# Designing a minibinder against an E3 ubiquitin-protein ligase

The binder covers an exposed β-strand and neighbouring helices on an E3 ubiquitin-protein ligase from Clupeocephala, a surface mixing hydrophobic and charged side chains.

Target: MGSEQSKEKMYCTRYLNGNGPPSLADQAENGTSGHQINSKIVNGNQPDDGQMSITHLTRNVEGYPDCDTIQINFEFDDGIQTDKHPNPGQKYYGLKTVAFVPLNHQGTKVYRLLEIAFNHKLLFTVATTSTGEERVTFADIPLKTKESGGHDSFSYPDPNYLKTVKKILKSKGIE

Starting 80-residue minibinder: MRYNVRVTRISPDGREVTDNGEKDPRTDPYLMSLLTQLARHDPEAAALIRSGEPVSLSATIEDDEDDGDRYEIHIERLPQ

The binder's third strand pairs with target residues K9 to Y15, while its first helix lies against target L103 and T108. All structures and binding effects here are computed, not measured. Mutations always refer to the binder, and each variant builds on the best design so far, the working design, which changes only where stated.

## R6H/E62T

R6 hydrogen-bonds to target Q27; E62 pairs with target K9 and touches Y11. In this model, the variant appears to bind worse. No reliable pose emerges, so neither mutation can be singled out.

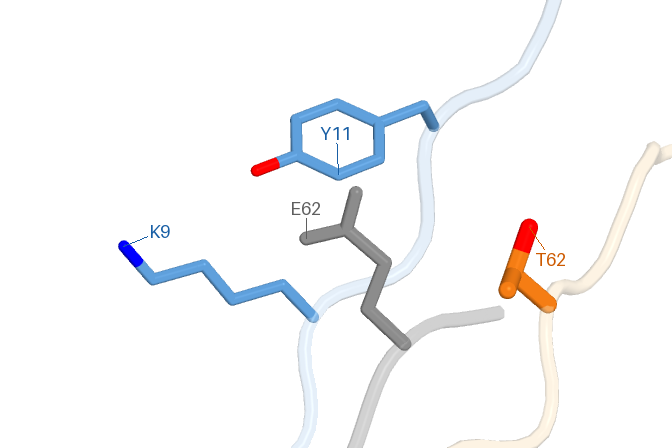
E62T overlaid on the earlier pose near target K9 and Y11, with the old side chain gray, the new orange and target residues blue. Each close-up shows one of several predicted models, with close polar atoms joined by dashes; a bond that most other predictions lack is treated as absent in the text.

## E44K/A59P

E44 forms a salt bridge with target R14, and A59 grazes the target strand. The variant is predicted to be strongly affinity-reducing. Its placement is uncertain, but lysine may repel R14, and proline may disrupt strand pairing.

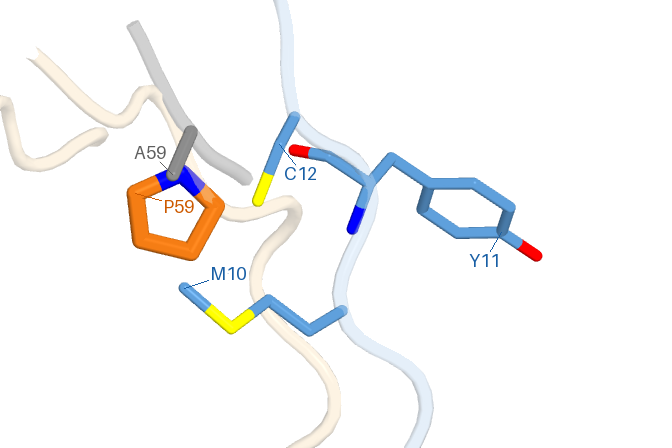
A59P overlaid on the earlier pose near target M10, Y11 and C12.

## N4L/V5L/Q37F

N4 rests against target L24, which V5 grazes; Q37 brushes target E8 and M10. Predicted affinity is similar to the working design's. The binder shifts, and none of the new side chains finds a lasting partner.

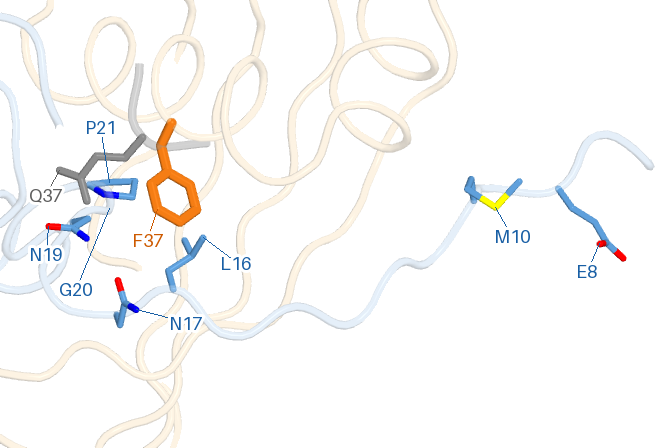
Q37F with target residues including E8 and M10.

## S56Y/L57Y/A59W/E62V

These third-strand positions line the target strand from Y15 to K9. The modelled variant binds worse. It has no dependable pose; three added aromatic rings may crowd the paired strands.

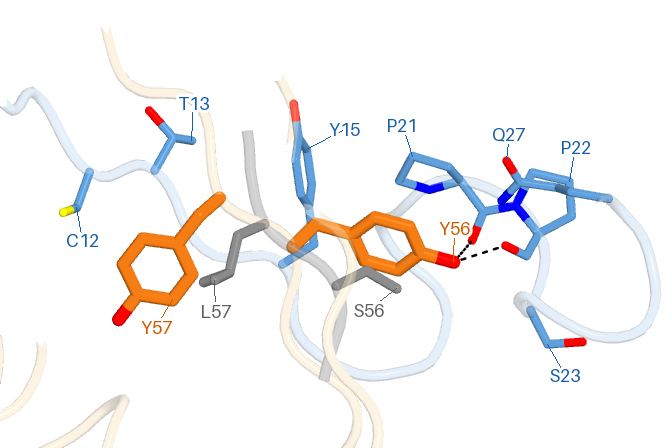
S56Y/L57Y with target C12, T13 and Y15.

## E16D/E44N

E16 has no stable contact, while E44 pairs with target R14. The prediction is affinity-neutral. N44 still touches R14, and binder L38 and I61 gain contact with target M10, perhaps offsetting the lost salt bridge.

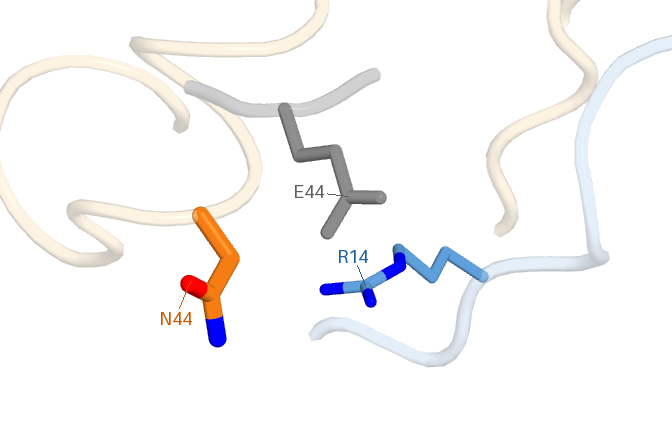
E44N with target R14.

## S33F/D64E

S33, in the first helix, touches target L103; loop residue D64 skims the target's N-terminus. Computed affinity is much higher, and this becomes the working design.

F33 lies against target L103, N104, H105 and T108, whereas E64 only grazes target K7. The ring probably buries surface that serine is too small to cover, although the two mutations are not separated here.

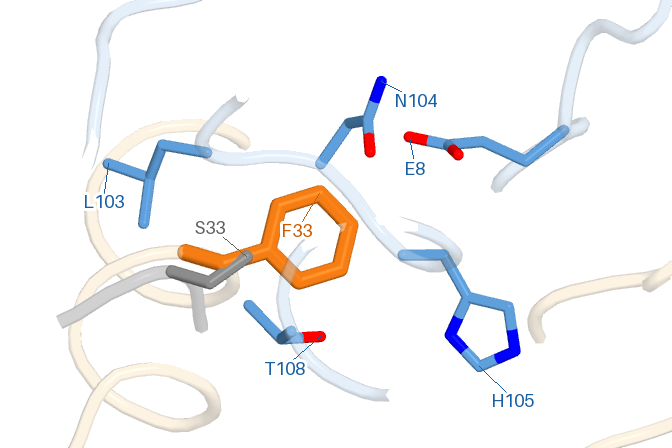
S33F with target L103, N104, H105 and T108.

## S56E/I61F

S56 pairs with target Y15, and I61 contacts target E8, M10 and H105. In the model, binding improves, and both mutations are carried forward.

E56 preserves the backbone hydrogen bond, and F61 sits against M10 and H105. Aromatic rings pack well with methionine and histidine, a plausible explanation, though either mutation could contribute.

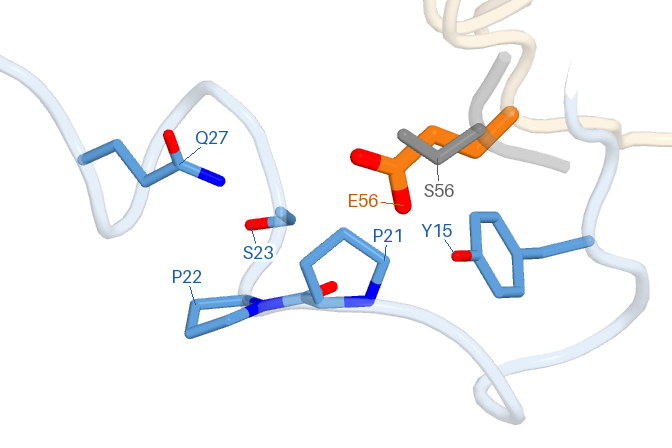
S56E with target Y15 and P21.

## D42E/L48F/S58Q/E62Q

D42 forms a salt bridge with target R14, L48 touches target L16, and S58 and E62 pair with the target strand. The predicted effect is strongly affinity-reducing. Without a credible pose, contacts cannot explain why.

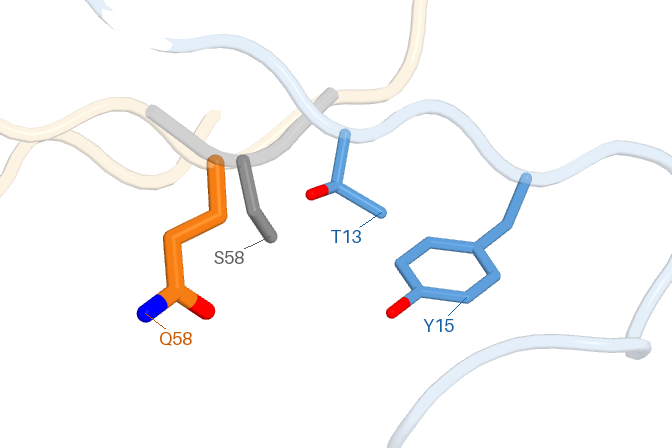
S58Q overlaid on the earlier pose near target T13 and Y15.

## A45P/E64D

A45 brushes target C12 and R14; E64 touches target K7. Expected affinity is similar. P45 reaches target Y15 and D64 bonds to K7's backbone, but binder D42 loses its salt bridge. Restoring D64 at little apparent cost suggests that F33 drives the earlier gain.

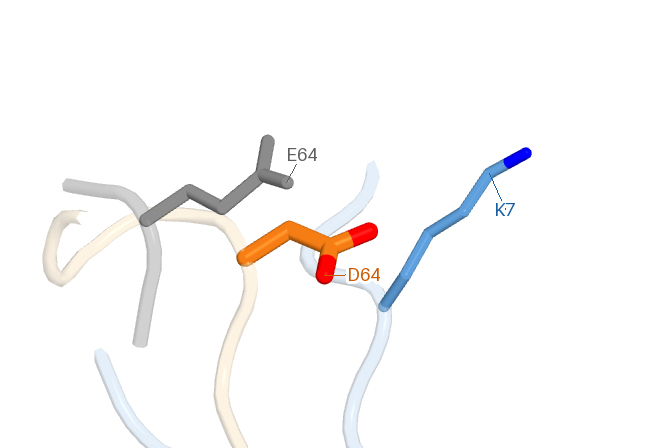
E64D with target K7.

## D19Y/Y30F

D19 forms a salt bridge with target R112, and Y30 lies against target H105 and R112. The variant appears to bind far worse in the model. The pose shifts, leaving Y19 unengaged and F30 against target L24 and Q27. The removed charge or hydroxyl may help position the binder.

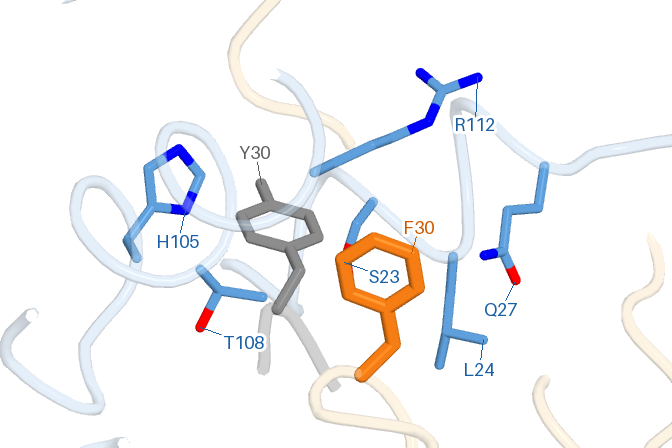
Y30F with target L24, Q27, H105 and R112.

## N20H/V55G/E56Q/A59M

N20 lacks a lasting partner; V55, E56 and A59 meet target L16, Y15 and M10, respectively. The set is computed to be affinity-neutral. M59 retains M10, while the contacts at 55 and 56 fade, suggesting that this end of the strand is tolerant.

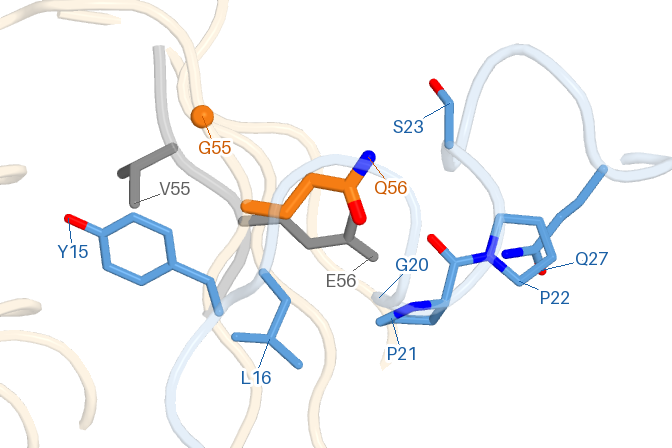
V55G/E56Q with target Y15 and L16.

## R40H/L48F/A59S/E62Q

R40 hydrogen-bonds to the backbone of target D66; the others meet target L16, M10 and K9. Predicted affinity is much lower. No trustworthy pose reveals why, though L48F/E62Q also appears in an earlier large loss.

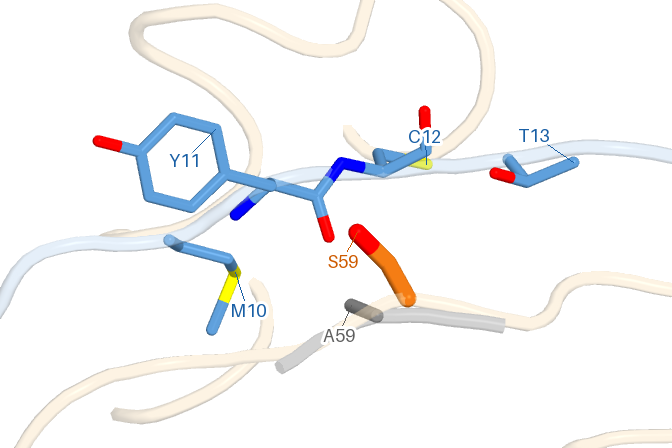
A59S overlaid on the earlier pose near target M10 to T13.

## N20D/F33I

N20 is unengaged, while F33 covers target E8, L103 to H105, and T108. Modelled binding is far worse. The binder shifts, I33 meets target I70 and T108, and D20 stays free. Branched isoleucine probably cannot replace the broad ring.

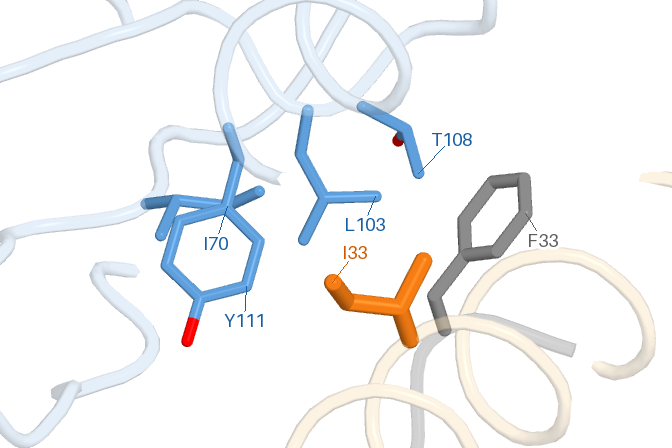
F33I near target I70 and T108, with the old binder overlaid on the new pose.

## V5R/N20H

V5 grazes target L24, and N20 has no firm contact. The pair is predicted to reduce affinity sharply. Both new residues hydrogen-bond to target Q27, but in a different pose. N20H is tolerated in an earlier combination, so suspicion falls on arginine, which may disturb the binder's sheet.

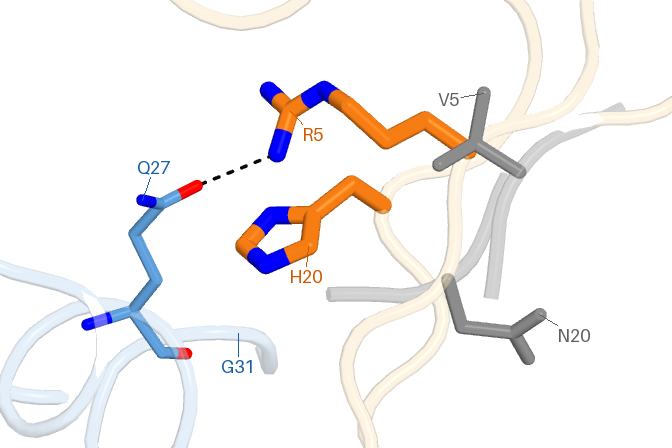
V5R/N20H near target Q27 and G31, with the old binder overlaid on the new pose.

## V17L/L48Y/S58L/E64K

The original residues meet target G31, L16, T13 and K7, respectively. Computed affinity is much lower. Y48 and L58 keep their partners, but L17 and K64 lose theirs. Repulsion between binder K64 and target K7 may contribute.

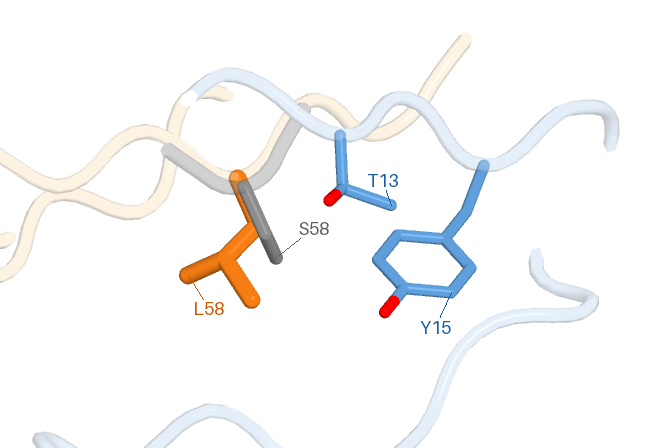
S58L with target T13 and Y15.

## L48I/E56P

L48 touches target L16, and E56 pairs with target Y15. The model suggests binding is no better or worse. Both contacts weaken, while binder E76 gains a hydrogen bond to target S23. Pairing at this strand end again seems dispensable.

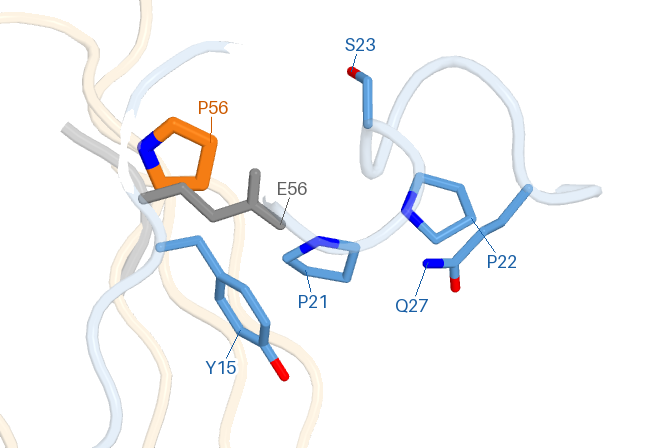
E56P with target Y15 and S23.

## M32I/E62T/E65D

M32 rests on target H56 and L103, E62 pairs with target K9, and E65 forms a salt bridge with target K7. The prediction is affinity-enhancing, and the variant becomes the working design.

These contacts persist, and binder Y30 regains target T108. Threonine's preference for strands may help, though the contacts explain little. E62T's presence here suggests that the R6H/E62T loss reflects R6H or the different background.

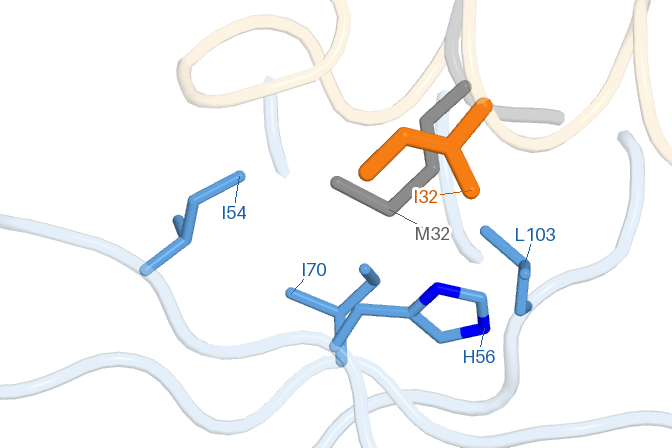
M32I with target H56 and L103.

## T8I/D19E/V55F/H74F

T8, D19 and V55 now have little or no target contact; H74 lies against target P21 and L24. Predicted affinity is higher, and the mutations are kept.

E19 restores the salt bridge to target R112, and F74 rests on P21. I8 only brushes the target, and F55 has no stable partner. Glutamate's longer reach and aromatic packing against proline are plausible contributors, neither tested alone.

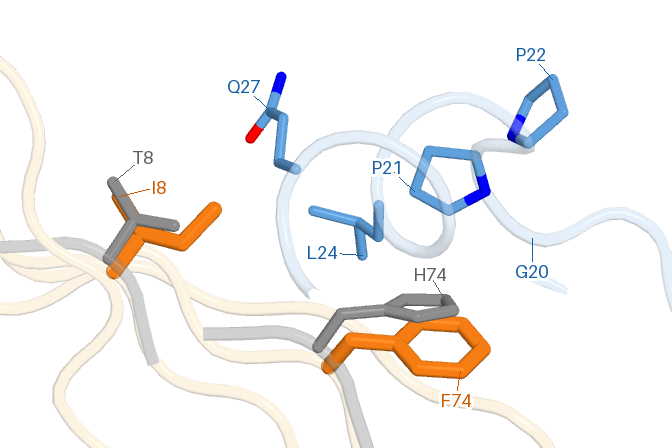
T8I/H74F with target P21, L24 and Q27.

## T8I/D19E/M32I/S33F/V55F/S56E/I61F/E62T/D64E/E65D/H74F

Together, the retained mutations give the best design overall, predicted to bind far better than the start through a confidently modelled interface.

Final sequence: MRYNVRVIRISPDGREVTENGEKDPRTDPYLIFLLTQLARHDPEAAALIRSGEPFELSATFTDEDDDGDRYEIFIERLPQ

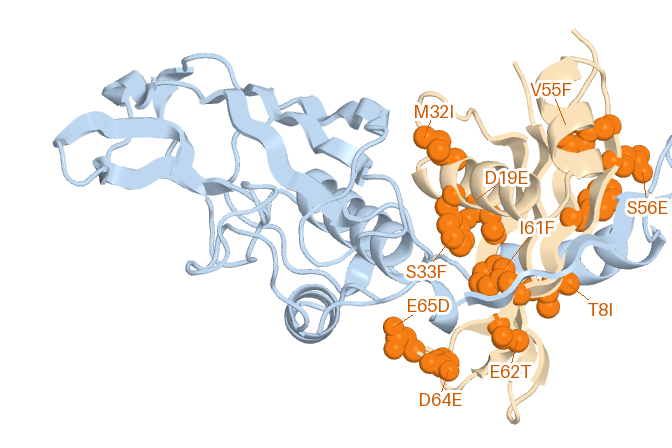
The final complex, with the target pale blue, the binder pale orange and side chains changed from the start as orange spheres.

## What this target wants from a binder

The predictions favor an intact strand at binder positions 58 to 62, paired with target T13, Y11 and K9. Beside it, they favor hydrophobic packing: most clearly phenylalanine at 33 against target L103, H105 and T108, accompanied by binder F61 on target M10 and binder I32 on target H56.

Around this core, acidic side chains suit the target's positive charges, with binder 19 facing R112, 42 and 44 facing R14, and 64 to 66 facing K7 and K109. Positions 55 and 56 tolerate variety.

The predictions argue against proline at 59, isoleucine at 33, aromatics at 48, clustered bulky rings on the pairing strand, D19Y/Y30F, and positive charge at 5, 44 or 64. Each warning is an inference from mutations made in combination.